# Matching nanobody side chains to a helix-and-loop site

A surface that mixes hydrocarbon, charge and exposed backbone poses a chemical problem: a binder must cover the nonpolar parts without depriving the polar groups of partners. The site considered here, formed by helices and a connecting loop, was such a surface. It belonged to a RiboL-PSP-HEPN domain-containing protein from Actinomycetes, possibly represented by a single domain. All structures and binding changes below were predicted by computation, and none was observed experimentally.

Target sequence: MTSRGRAEVARRKQRLTSLFKTIDGADLSGELISHYSRYLCILTSGFVEQSVKELVTEYCRKRSSEPIQRYVGSQLKKLRNIDSEKLKQLIESFSVEWWREISEKYPDQLESIGSIATVRNNVSHGGDTGITMSTMLQYFNDACILMDKLSEVFDPE

Starting nanobody: QVQLVESGGGLVQAGGSLRLSCGASGTTLGIFIMGWYRQASGKQRELVASIGLMGTTKYADSVKGRFTISRDNAKNTVYLQMNSLKPEDTAVYYCKAILYRGGKRYDYWGQGTQVTVSS

Modelled complex:
Amino acid sequence: MTSRGRAEVARRKQRLTSLFKTIDGADLSGELISHYSRYLCILTSGFVEQSVKELVTEYCRKRSSEPIQRYVGSQLKKLRNIDSEKLKQLIESFSVEWWREISEKYPDQLESIGSIATVRNNVSHGGDTGITMSTMLQYFNDACILMDKLSEVFDPE
Amino acid sequence: QVQLVESGGGLVQAGGSLRLSCGASGTTLGIFIMGWYRQASGKQRELVASIGLMGTTKYADSVKGRFTISRDNAKNTVYLQMNSLKPEDTAVYYCKAILYRGGKRYDYWGQGTQVTVSS
Repeated sequence: MTSRGRAEVARRKQRLTSLFKTIDGADLSGELISHYSRYLCILTSGFVEQSVKELVTEYCRKRSSEPIQRYVGSQLKKLRNIDSEKLKQLIESFSVEWWREISEKYPDQLESIGSIATVRNNVSHGGDTGITMSTMLQYFNDACILMDKLSEVFDPE
Repeated sequence: QVQLVESGGGLVQAGGSLRLSCGASGTTLGIFIMGWYRQASGKQRELVASIGLMGTTKYADSVKGRFTISRDNAKNTVYLQMNSLKPEDTAVYYCKAILYRGGKRYDYWGQGTQVTVSS
């Protein structure tokens, strides 16, 4: 049977990929593409956040009692707009060695996670970002790579 | 400065095939949305095919099933494979590149290559 955590990450990834493809090659003004790119950044940030939460929830569901699952769930609710530092703190709370491997092998992906969080914060405050569609696609691809790695870590199978 | 150069045009009999190429200097095409347009004598320039950053393709109804757009980022080249050519496909074919940067759109055109399909 497919792991619940892996399946949920895959479903969210495919849904967001379809959204990127919908606009890919569209004949739109620079202003409209810019707005859509900011929207896609917000959605990508949400994808990272929800994927991490689903994977940790599944890890705990398989390995802990319901009171511990409830406690972990309450802690995960505080986790918002994940950047590389928040991801480090979360992963290191499970294993310093898991973080060491991820940070050594996926530095570009971690940088992209930080960039996504920065752009989302700027958009939320009405800030102007120069983010391009090609950059946003790069960030999304890096996020997908990292979420696949976290799927292996938190929902092995 | 972005410069687009088309090649592969020429004279071909109806039912034949041609492959157009669009190369670039001064930039990497992989960050551009690419397209082929054509203009027949006395008509408006029309989209033939386009390919996005993720490889999403679009085709004019008149060429669907006969034409294929592709890109090779390693060779910095975009292609239009034209099969089952008809006299109605006779036109000057233009390569177009679209860059979105800083909330602005930049369009670049090649100089065009003639395709003539004889009956």

Residues are numbered sequentially along each chain, without an antibody numbering scheme. Every edit was made in the nanobody, and each variant was compared with the parent sequence, meaning the best design up to that point.

## The aromatic contact in CDR3

Introducing Y100N into the binder lowered its predicted affinity for the target. Tyr100 had hydrogen-bonded to the backbone of target Leu28 while resting against Leu28, Gly30 and Ile33. The variant could not be placed reliably, but asparagine probably lacked both the reach and the broad surface to do these jobs.

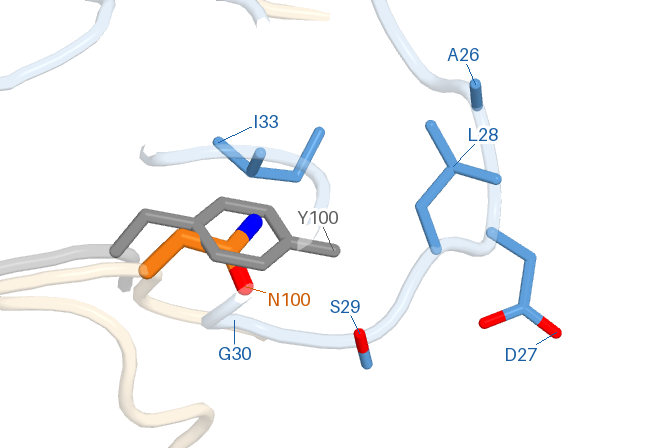
Y100N beside target Leu28, Gly30 and Ile33, with the old side chain gray, the new one orange and target residues blue. Dashes in these pictures mark polar contacts in a single prediction; the text follows the consensus of the predictions, so the two can differ.

## CDR2 and the target helices

The predicted affinity conferred by M54K trailed that of the parent sequence by a wide margin. Met54 had lain against target Phe20, Lys21, Asp24 and Leu137, with its backbone hydrogen-bonded to Asp24. No dependable model of the variant emerged. Lysine is similarly long and flexible, but its charge presumably suited this partly hydrophobic patch poorly.

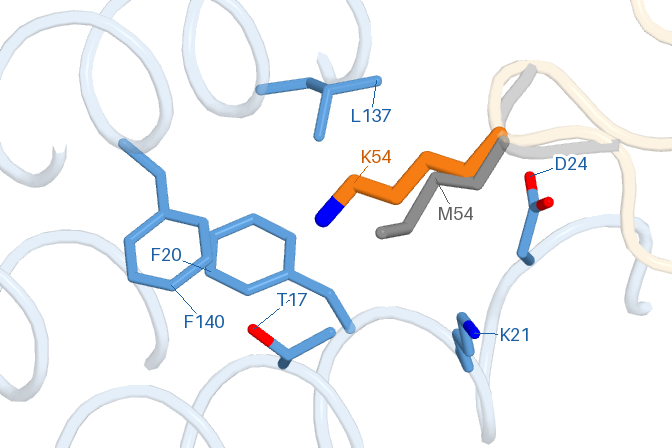
M54K, laid onto the parent's pose, near target Phe20, Lys21, Asp24 and Leu137.

On this prediction, G52Q would make binding weaker. Gly52 of CDR2 had only grazed target Asp24 and Gly25. The variant's placement was uncertain, though a long polar side chain may have been hard to accommodate where there had been none.

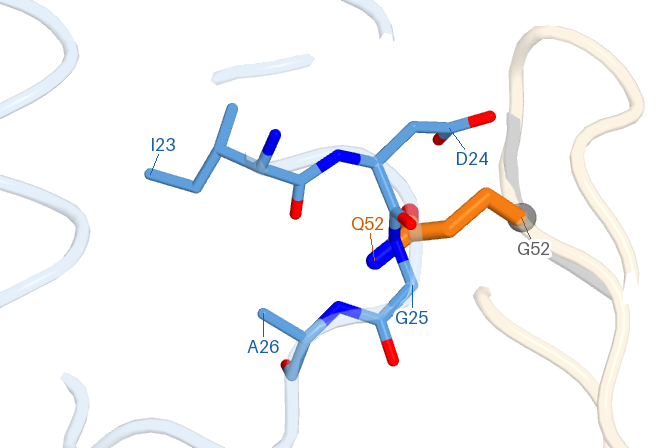
G52Q, laid onto the parent's pose, near target Asp24 and Gly25.

With M54N, modelled binding weakened sharply, and no trustworthy arrangement of the complex was found. Asparagine is uncharged, so charge alone could not explain both results at this position. The likelier common cause was the loss of methionine's nonpolar contact with target Phe20 and Leu137.

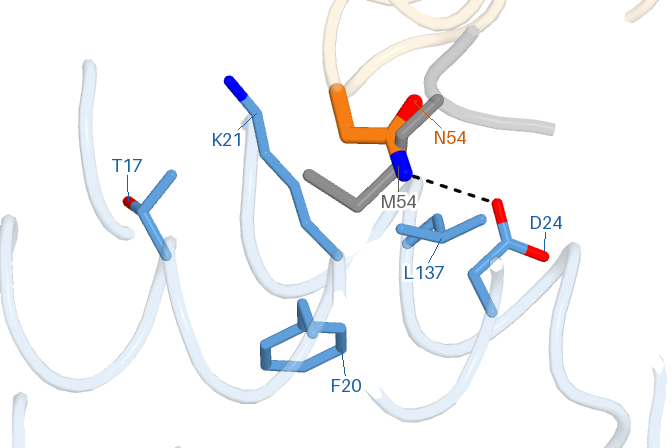
M54N near target Phe20, Lys21, Asp24 and Leu137.

## CDR3 along the target loop

Introducing R105I greatly lowered the binder's computed affinity. Arg105 had formed a salt bridge with target Asp27 and a hydrogen bond to the backbone of Leu28. The variant had no reliable pose, but an isoleucine side chain could have supplied neither interaction.

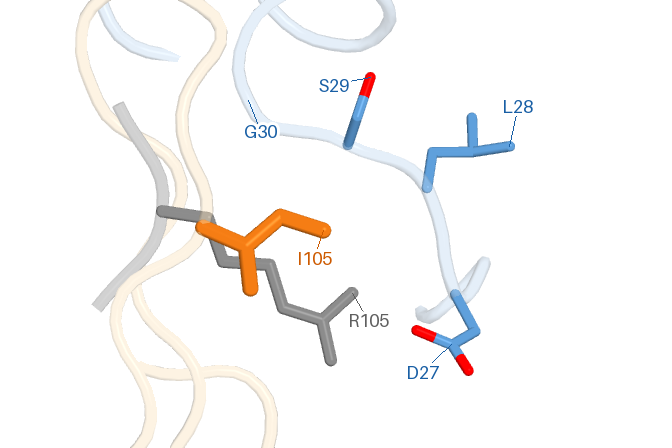
R105I, laid onto the parent's pose, near target Asp27 and Leu28.

The predicted affinity conferred by G103S exceeded that of the parent sequence. Gly103 had made only glancing contact with target Gly30, Glu31 and Ser34, whereas Ser103 settled against Glu31 and formed a hydrogen bond with it, backbone to backbone. Serine may have helped by holding the flexible CDR3 in a suitable shape. G103S was carried forward.

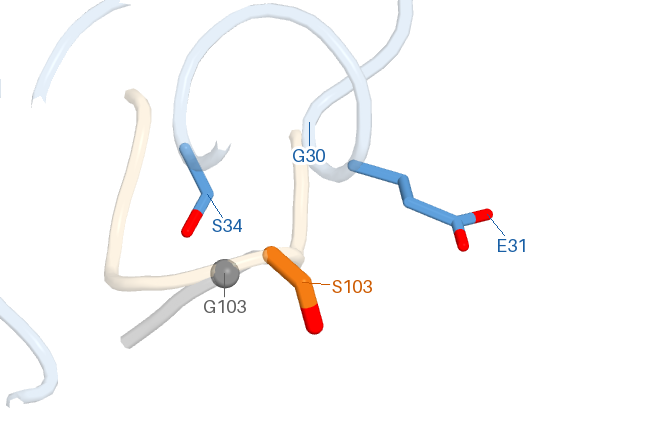
G103S beside target Gly30, Glu31 and Ser34.

## CDR2 around target Asp24

On this prediction, G52N would weaken binding. Unlike glycine, Asn52 hydrogen-bonded to target Asp24 and touched Leu137, but the nanobody adopted a different pose. The new contacts apparently did not make up for leaving the old arrangement.

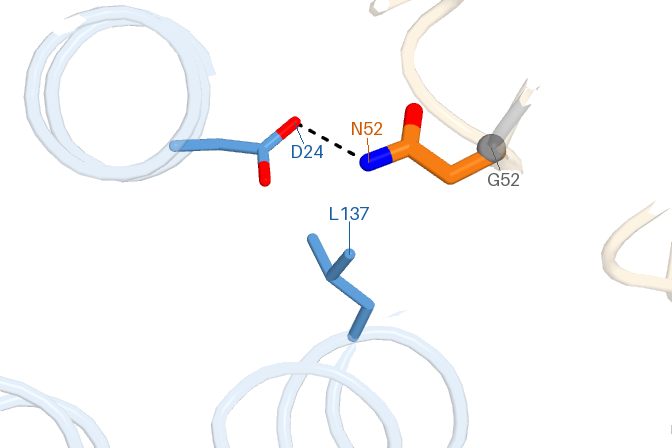
G52N near target Asp24 and Leu137, with the parent laid onto the new pose.

With T56K, predicted binding weakened. Thr56 had sat against target Asp24 and hydrogen-bonded to it through both backbone and side chain. In an altered pose, Lys56 still touched Asp24, bonded to its backbone and formed a salt bridge with Asp27. Complementary charge seemed a poor exchange for threonine's close fit.

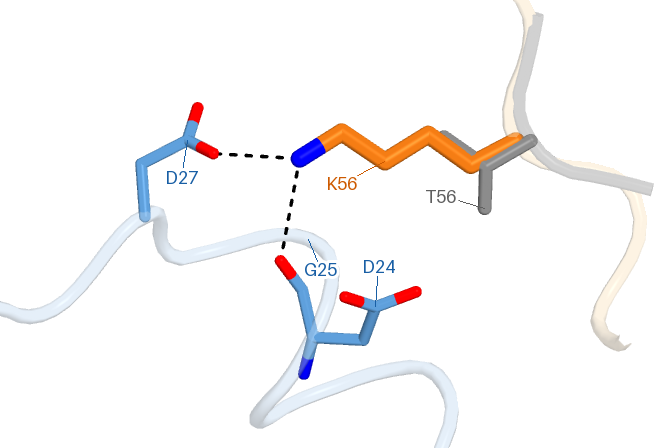
T56K near target Asp24, Gly25 and Asp27, with the parent laid onto the new pose.

Introducing G52S lowered the modelled affinity. Ser52 gained a hydrogen bond to target Asp24, and again the pose changed. Even a small polar group here may have drawn Asp24 into a pairing that disturbed the neighboring CDR2 contacts.

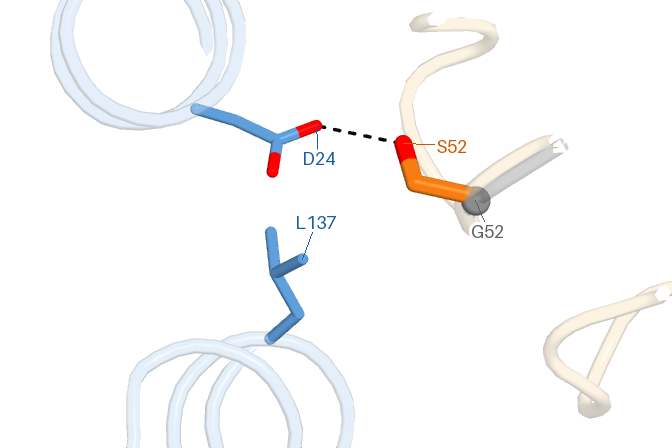
G52S near target Asp24 and Leu137, with the parent laid onto the new pose.

The computed affinity conferred by T56Y fell short of the parent sequence's. Tyr56 leaned on target Lys21 and Asp24 but made neither of threonine's hydrogen bonds. Binder Met54 exchanged its contact with target Lys21 for one with Phe140, and binder Lys58 bonded to the Asp24 backbone. The ring seemed to rearrange its surroundings without repaying what was lost.

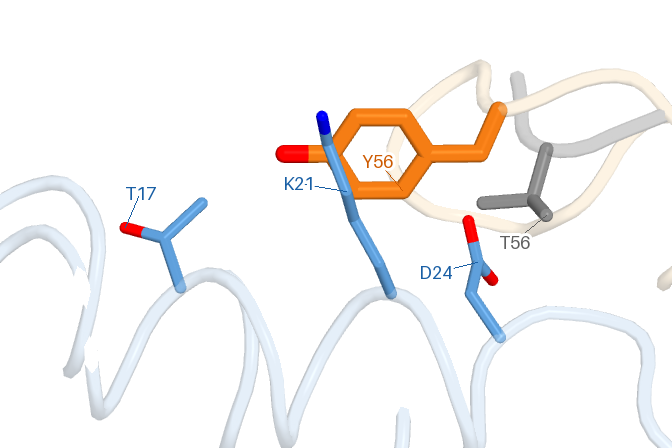
T56Y beside target Thr17, Lys21 and Asp24.

On this prediction, T56H would make binding much weaker. The variant could not be positioned with confidence, leaving the size of the loss unexplained. Like lysine and tyrosine, histidine is larger than threonine, which suggested that the fit against target Asp24 called for a compact residue.

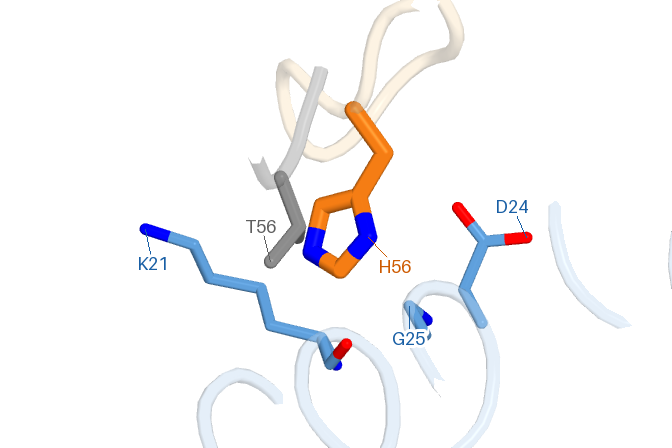
T56H near target Lys21, Asp24 and Gly25.

## The acidic side chains of the target

With R105A, predicted binding weakened greatly, and no convincing pose was found. Alanine, like isoleucine, could not pair with target Asp27 or the Leu28 backbone. Since small and bulky replacements fared alike, the loss of arginine's charged, hydrogen-bonding tip was a likelier cause than crowding.

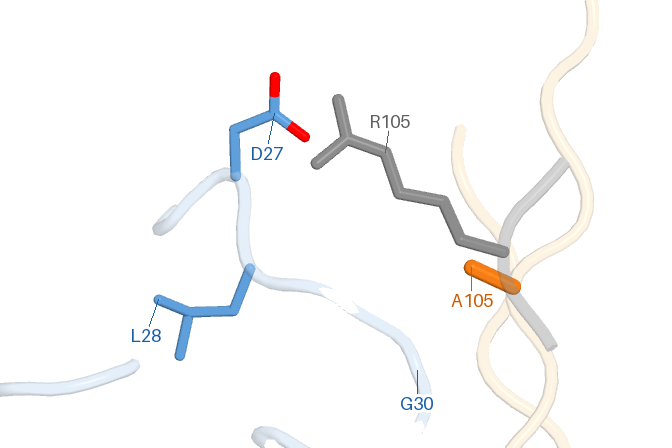
R105A near target Asp27, Leu28 and Gly30.

Introducing G55E raised the binder's predicted affinity. Gly55 of CDR2 had scarcely reached target Asp24, while Glu55 hydrogen-bonded to it through the binder's backbone. An acid beside an acid might seem unfavorable, but the new bond did not involve the glutamate's carboxylate. A better-positioned backbone was a plausible explanation, and G55E joined G103S in the parent sequence.

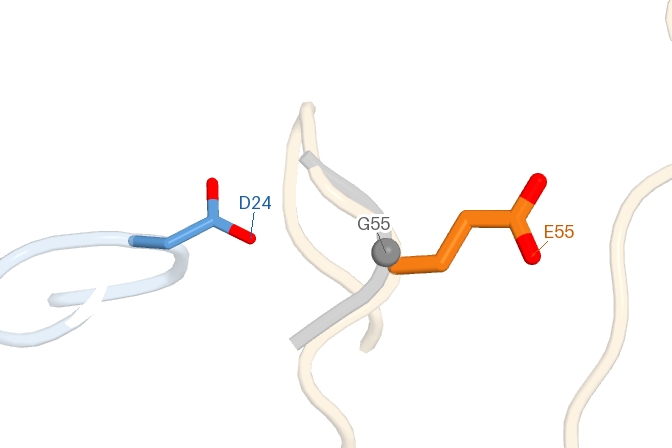
G55E beside target Asp24.

## CDR1 and neighboring CDR2

The modelled affinity conferred by I31H roughly equaled that of the parent sequence. Binder Ile31 had rested against target Ser134, and His31 hydrogen-bonded to it instead. The two kinds of contact appeared to be worth about the same, and the edit was not kept.

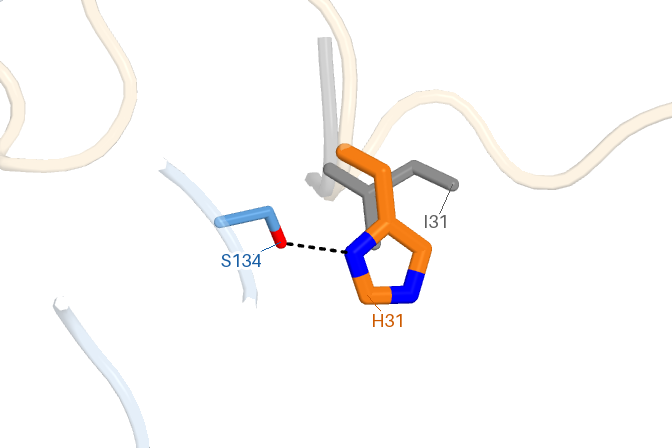
I31H beside target Ser134.

On this prediction, I33K would make binding stronger. The binder's Ile33 had touched target Gly25, whereas Lys33 hydrogen-bonded to the backbone of Ala26. Binder Thr56 and Lys58 also came into contact with Gly25. Lysine's long reach and donor group probably suited the loop's exposed backbone, although the neighboring contacts may have contributed. I33K was carried forward.

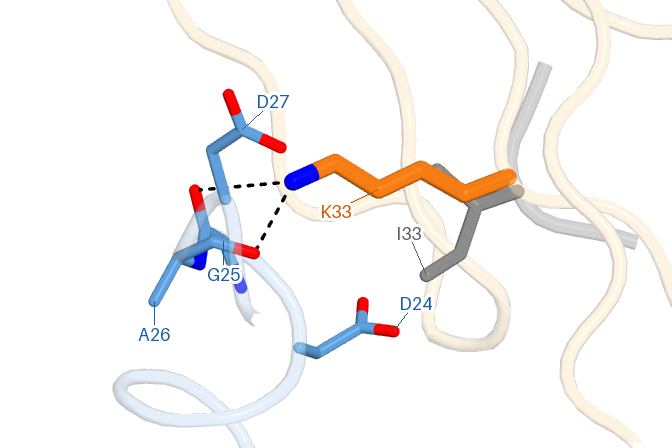
I33K near target Asp24, Gly25, Ala26 and Asp27.

With G52A, predicted binding held about steady. Ala52 pressed against target Asp24, which glycine had only brushed, and binder Leu53 gained a similar contact. Meanwhile, binder Thr56 lost its side-chain hydrogen bond to Asp24 and its packing against Asp24 and Gly25. Gains and losses seemed to cancel, and Gly52 stayed. A methyl group was thus tolerated where polar side chains had not been, although those were tested in earlier parent sequences.

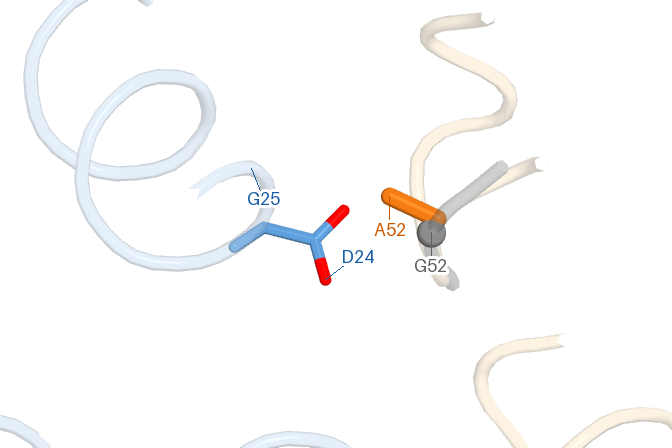
G52A beside target Asp24 and Gly25.

## What the target asks of a binder

The best design combined G103S, G55E and I33K. Its interface was modelled with confidence, and it was predicted to bind far better than the starting nanobody.

Final sequence: QVQLVESGGGLVQAGGSLRLSCGASGTTLGIFKMGWYRQASGKQRELVASIGLMETTKYADSVKGRFTISRDNAKNTVYLQMNSLKPEDTAVYYCKAILYRGSKRYDYWGQGTQVTVSS

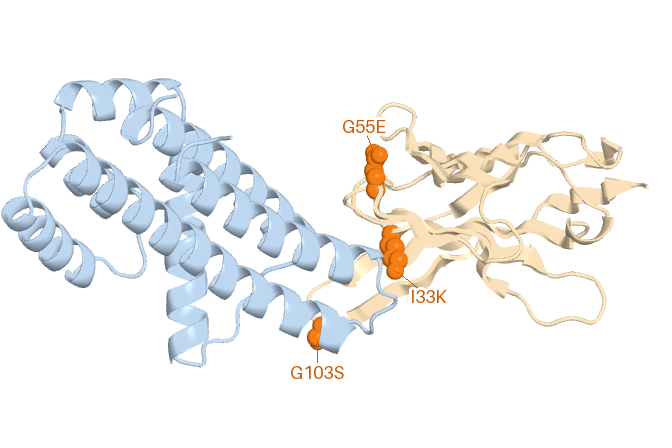
The final complex, with the target pale blue, the binder pale orange and the side chains changed from the start shown as orange spheres.

On the helical side, the predictions favored a flexible nonpolar residue, Met54, against target Phe20 and Leu137. They also favored a compact CDR2 around target Asp24, which took hydrogen bonds from the backbones of binder Leu53, Met54 and Thr56. Threonine did best at binder position 56, and glycine or alanine at 52.

Along the target loop, they favored long side chains able to donate hydrogen bonds: binder Arg105 for Asp27 and the Leu28 backbone, Lys33 for the Ala26 backbone, and Tyr100, which both bonded to Leu28 and covered nearby surface. Binder Ser103 and Glu55 were preferred to glycine, perhaps for their effect on backbone shape, although the Glu55 bond was not among the final model's main contacts. Binder position 31 accepted either isoleucine or histidine.

The predictions argued against polar replacements at binder positions 52 and 54, larger residues at 56, shrinking Tyr100 to asparagine and removing the charged tip of Arg105. New hydrogen bonds tended to help when the existing interface was preserved, and did not pay off when the nanobody shifted to make them.